Interviewer: How does a binder cover exposed hydrophobic side chains when lysines and arginines lie all around them? That is the problem at this site on ribonuclease VapC, from the TACK group of archaea.

The target sequence is: MSVSVKVILDTSVIIEYINRAGKLHKQASAIFKALNEGRLRAAVPSPVLAETFYVAVRIYSSMGLPDPVERAEKLVNWIDKHPQVDVLRNFDLDLEAGKMKLKYGVSLTDCYVLAASKIHKAKAVFRKREKEMESIEDVLRKELEVIFLEDYF

The starting 64-residue minibinder is: MENYTEDEKRFLEIYGKLKDDETKAIYAYIILNIYQSKSNKTEDDKKLIALAKESLEQLPDFGQ

Folding the sequences together gives this model.
């Protein structure tokens, strides 16, 4: 029996991890430290990988780092091959994400994170509340467990 | 009152309000990652680190 997935990672958590200037970088880094040490298992919906790639290109460019596209490719490849991370690619997830979109009206990539959280009975992890998420938080928490890294200081 | 530092009191207050072991573990890891990385740890920092480590060791599926 494999260790079960405990958290679903949003793009914002991965981006905060690579952004050393990020206000919540140490909080995001703690999650990746637990993954690297084999103490935590996560899942990432595949649309989150696509979003992570293009946002990471922008972040690496803003840092003045060479080869930002290549760096972003290495990042998403590293996530895809990480032994403690399941990248989710399946029809049940797609359907549930669509249902989340109808119910909550947040971005489609956020809907994938919420859908994975429901399917796996795992905590959805975001960096901080954005306005869309903030407006539905109370309703959302009646059905799902959600963590915002901004609450951990 | 107890002999905890202010940082330990805050840790215990937050930790005690968390609803499950996974969330408790995540919080304790965050505290460790912040404080263990400091270049110049105060005695209060060392106490908080020890408390977070003890908390992790008492959780199931963590501290192994």

Designer: It has to bury nonpolar surface without stranding charges. All structures and binding outcomes here are computed, not measured. Each trial modifies the parent sequence, meaning the best design so far.

Interviewer: The first substitution is Y27->L, in binder helix 2, where tyrosine rests against target Y152. What happens?

Designer: Predicted affinity increases greatly, and L27 is kept. Leucine reaches both Y152 and F153 of the target, while binder F11 and I14 also gain contact with F153. The smaller side chain may let both helices close around that ring.

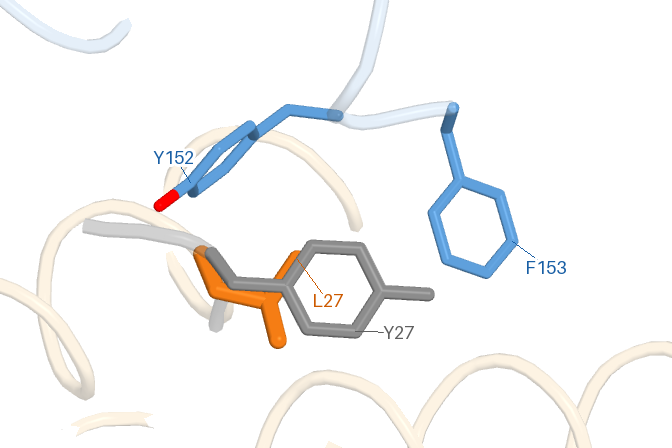
Y27->L beside target Y152 and F153, with the old side chain gray, the new one orange and target residues blue. Throughout, dashed lines are the polar contacts of just the one model drawn; the discussion ignores those that don't recur across predictions.

Interviewer: And I26->E, in the same helix, where isoleucine contacts target L40?

Designer: It is strongly disfavored by the calculation. No reliable binding arrangement emerges, probably because burying a carboxylate against hydrophobic surface is costly.

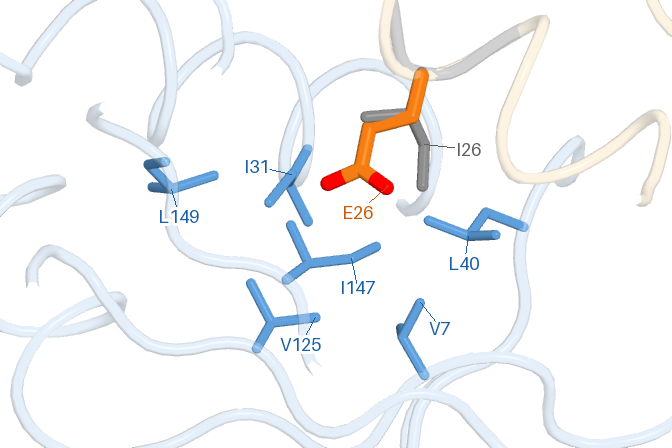
I26->E overlaid on the parent pose, near target V7, I31 and L40.

Interviewer: In helix 1, R10 lies against target F153. What about R10->K?

Designer: Predicted binding is improved, so K10 joins the parent sequence. Lysine still meets F153, binder D7 now does too, and binder D20 is no longer close to the like charge of target E145. Reduced repulsion may contribute.

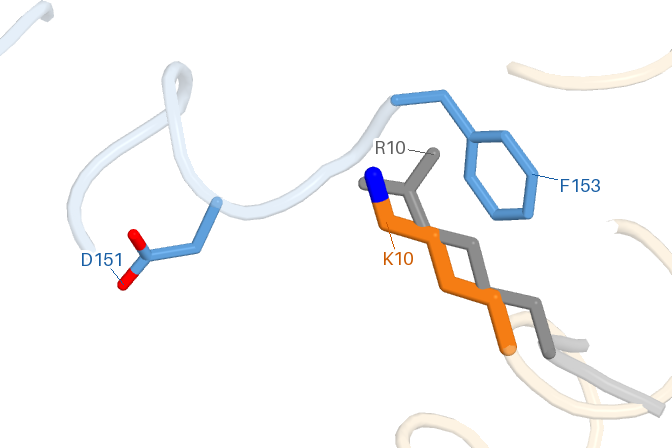
R10->K with target D151 and F153.

Interviewer: Y29, in helix 2, covers target A30, K33, A34 and R39 and hydrogen-bonds to E37 and R39. How does Y29->L fare?

Designer: It is far inferior by the score. Leucine only grazes the two alanines, apparently lacking the ring's reach, and has no hydroxyl for hydrogen bonding.

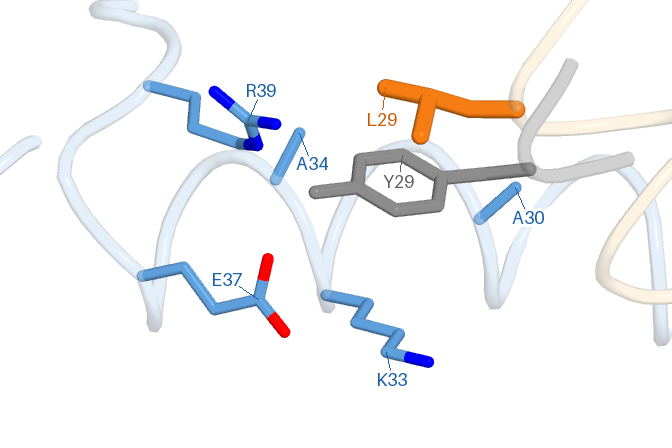
Y29->L facing target A30, K33, A34, E37 and R39.

Interviewer: One turn along, N33 touches target K26 and hydrogen-bonds to its backbone. What does N33->D do?

Designer: Predicted affinity decreases sharply, and the binder's placement becomes uncertain. Aspartate cannot donate a hydrogen bond, and its short side chain may hold the charge too near a backbone carbonyl.

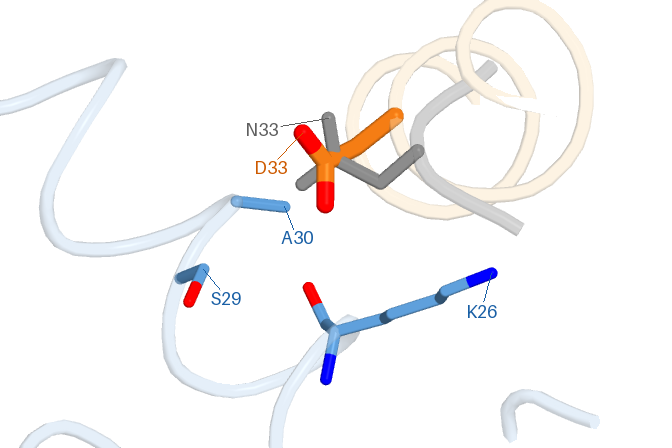
N33->D near target K26, S29 and A30.

Interviewer: Further along helix 2, S37 just brushes target K26. And S37->Y?

Designer: That is predicted to impair binding. Tyrosine finds no lasting contact with the target, suggesting that a bulky ring fits poorly here.

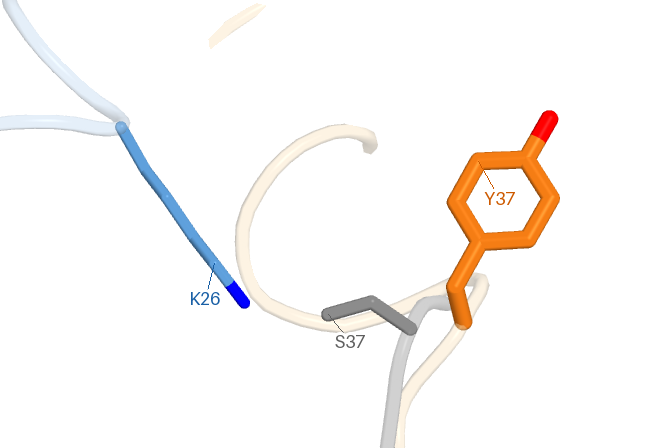
S37->Y beside target K26.

Interviewer: E22, early in helix 2, contacts target K6 and L40. What follows from E22->D?

Designer: Predicted binding is reduced. Aspartate retains K6 but loses L40, and despite gains elsewhere, binder I14 and L27 lose target Y152 and F153, respectively. The charge is the same, so length probably matters.

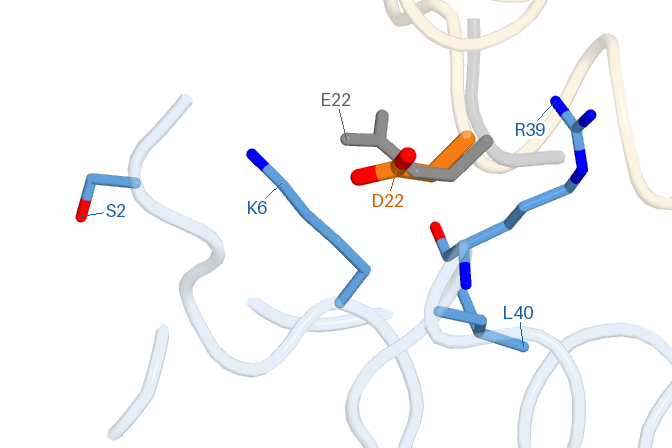
E22->D with target S2, K6, R39 and L40.

Interviewer: A25, also in helix 2, has no consistent partner on the target. What about A25->L?

Designer: It is favored by the calculation and carried forward. Leucine reaches target R39, plausibly using the nonpolar part of the arginine. Some other contacts drop away, but binder E22 gains a salt bridge to target K123, and binder T23 meets target Y152.

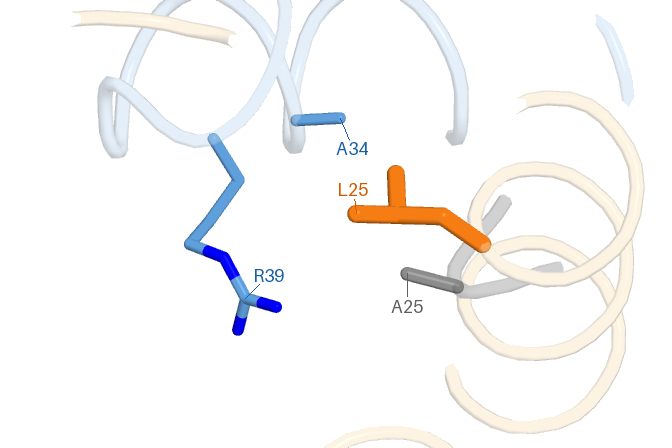
A25->L near target A34 and R39.

Interviewer: K10->M + L25->N changes the residues touching target F153 and R39, respectively. What is the result?

Designer: Predicted binding is greatly reduced, with no dependable model of the complex. Losing leucine's nonpolar contact could contribute, but neither substitution is tested alone.

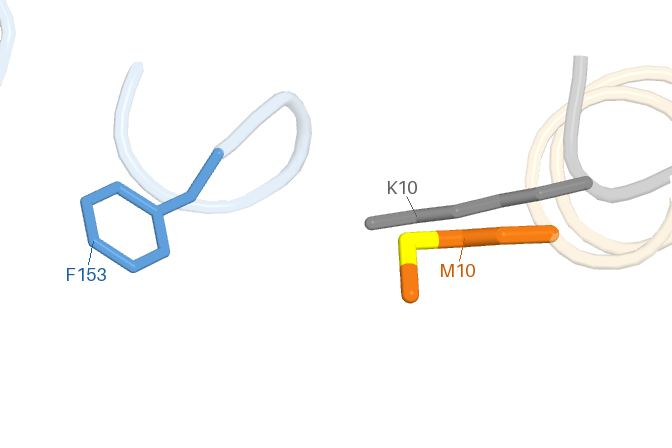
K10->M beside target F153.

Interviewer: The binder's terminal Q64 skims target V3, G38 and Q84. How about Q64->M?

Designer: Predicted binding is essentially unchanged, so Q64 stays. Methionine settles against target Q84, while binder E22 loses its salt bridge to target K123. The effects may offset each other.

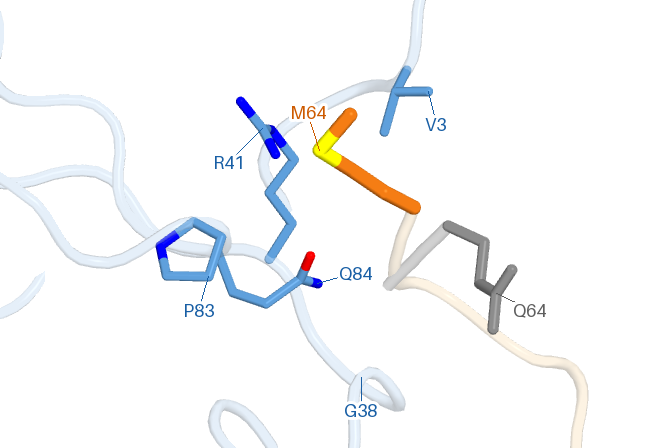
Q64->M near target V3, G38 and Q84.

Interviewer: L18, in the loop between helices 1 and 2, makes marginal contact with target Y152. And L18->Q?

Designer: Predicted affinity decreases. Glutamine touches Y152 just as lightly, while binder I30 gains that residue and binder L56 loses its packing against target R39. These contacts offer no clear explanation.

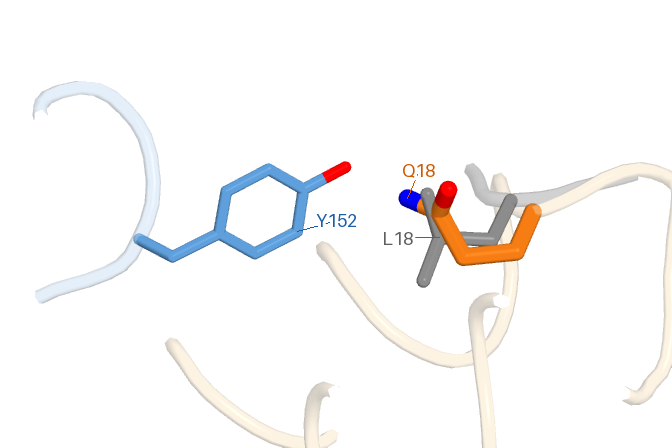
L18->Q beside target Y152.

Interviewer: Consider I31->V + N33->E in helix 2. Binder I31 contacts target F153, while N33 touches target A30 and hydrogen-bonds to the K26 backbone.

Designer: The pair is predicted to improve binding and enters the parent sequence. Valine keeps F153, and glutamate lies along target K26, S29 and A30 without that hydrogen bond. Binder I26 also gains the target's I31. Being longer than aspartate, glutamate may pack its methylenes while holding its charge clear of the backbone, though neither substitution can be credited separately.

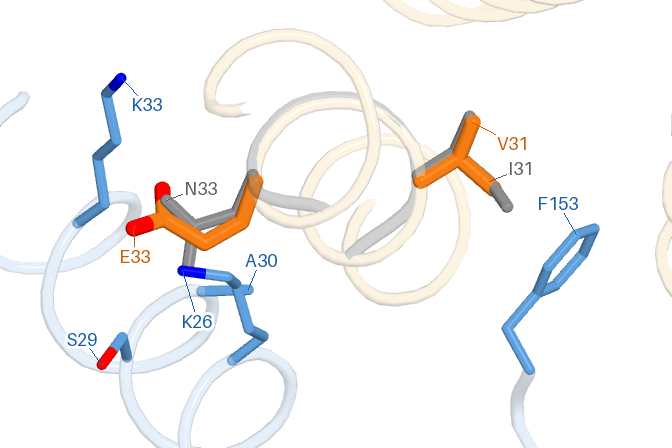
I31->V + N33->E with target K26, S29, A30, K33 and F153.

Interviewer: What about L18->I + S37->T? L18 grazes target Y152, and S37 now hydrogen-bonds to target K26.

Designer: The pair is about level by the score and is not adopted. Both new residues preserve those interactions, as their similar chemistry would suggest, although binder L27 loses target F153.

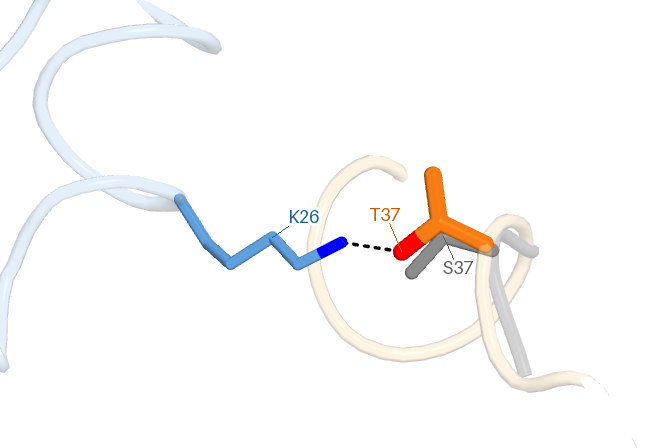
S37->T beside target K26.

Interviewer: And L18->I alone, at that same light contact with target Y152?

Designer: Predicted affinity hardly moves, so L18 remains. The contact stays faint, and binder L27 gains Y152. This suggests that S37->T is roughly neutral too.

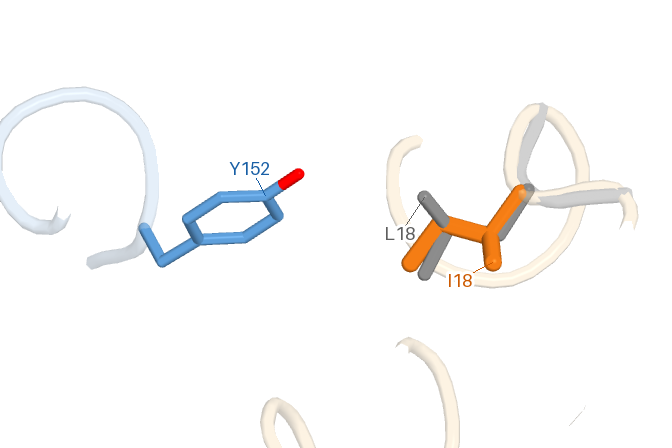
L18->I beside target Y152.

Interviewer: Y35, in helix 2, leans on target F153. What does Y35->F do?

Designer: It leaves predicted binding about the same, and Y35 is retained. Phenylalanine makes the same contact, so the hydroxyl seems dispensable.

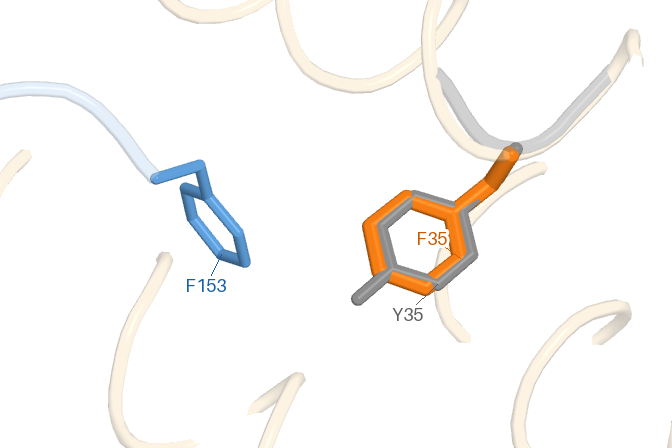
Y35->F beside target F153.

Interviewer: L56 in helix 3 and L59 in the following loop both hydrogen-bond through their backbones to target R39, and L56 also nestles against it. How does L56->V + L59->F fare?

Designer: The calculation disfavors it. Both hydrogen bonds survive, but valine loses the packing against R39, and binder Y29 loses its packing against target E37. Valine may be too short, though phenylalanine could also be responsible.

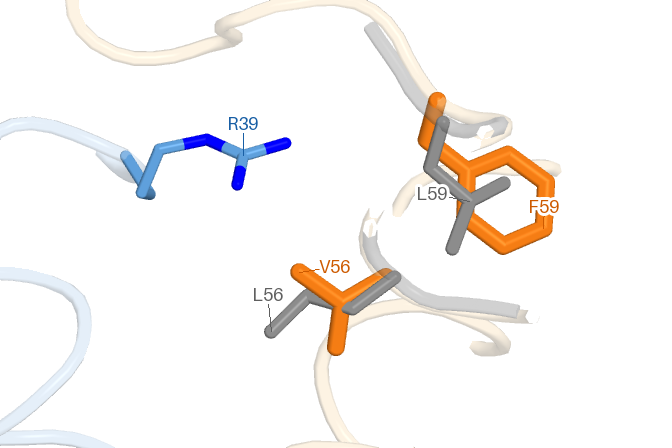
L56->V + L59->F around target R39.

Interviewer: Binder I26 now sits against target I31 and L40. What about I26->R?

Designer: It is predicted to impair binding severely, and no trustworthy pose results. With either charge disfavored here, the likely requirement is a nonpolar side chain.

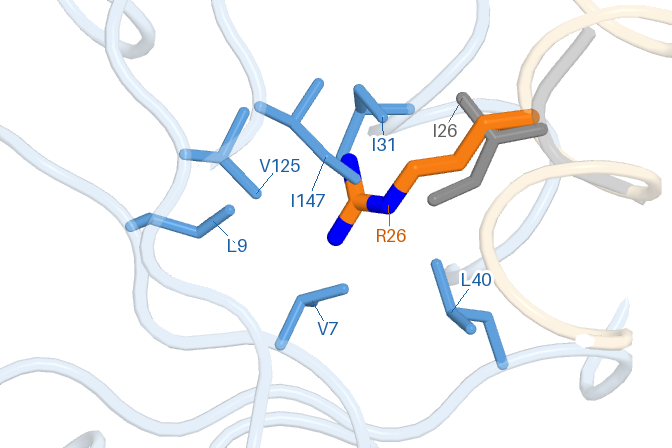
I26->R overlaid on the parent pose, near target V7, L9, I31 and L40.

Interviewer: Which design comes out best overall?

Designer: The one carrying R10->K + A25->L + Y27->L + I31->V + N33->E. It is far superior to the start by the score, and its interface is predicted with confidence.

Its sequence is: MENYTEDEKKFLEIYGKLKDDETKLILAYIVLEIYQSKSNKTEDDKKLIALAKESLEQLPDFGQ

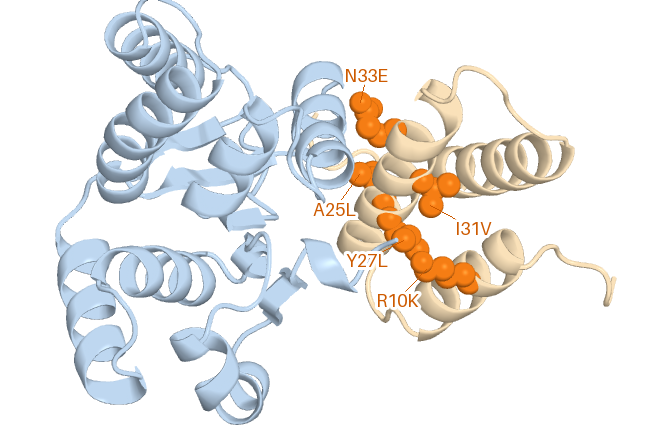
The final complex, with the target pale blue, the binder pale orange and side chains that differ from the start as orange spheres.

Interviewer: So what does this target want from a binder?

Designer: The predictions favor an interface built on helix 2, with hydrophobic I26 against target I31 and L40, and Y29 spreading its ring across the target helix while hydrogen-bonding to E37. Around target F153, they prefer leucine to tyrosine at binder position 27 and lysine to arginine at 10, with either tyrosine or phenylalanine at 35. Target R39 is met by binder L25 and L56 and by backbone hydrogen bonds from the binder's tail.

At the polar edges, they favor glutamate's reach at binder position 22, glutamate at 33 when paired with V31, and a small hydroxyl side chain at 37. They argue against a charge at 26, leucine at 29, aspartate at 22 or 33, tyrosine at 37 and glutamine at 18.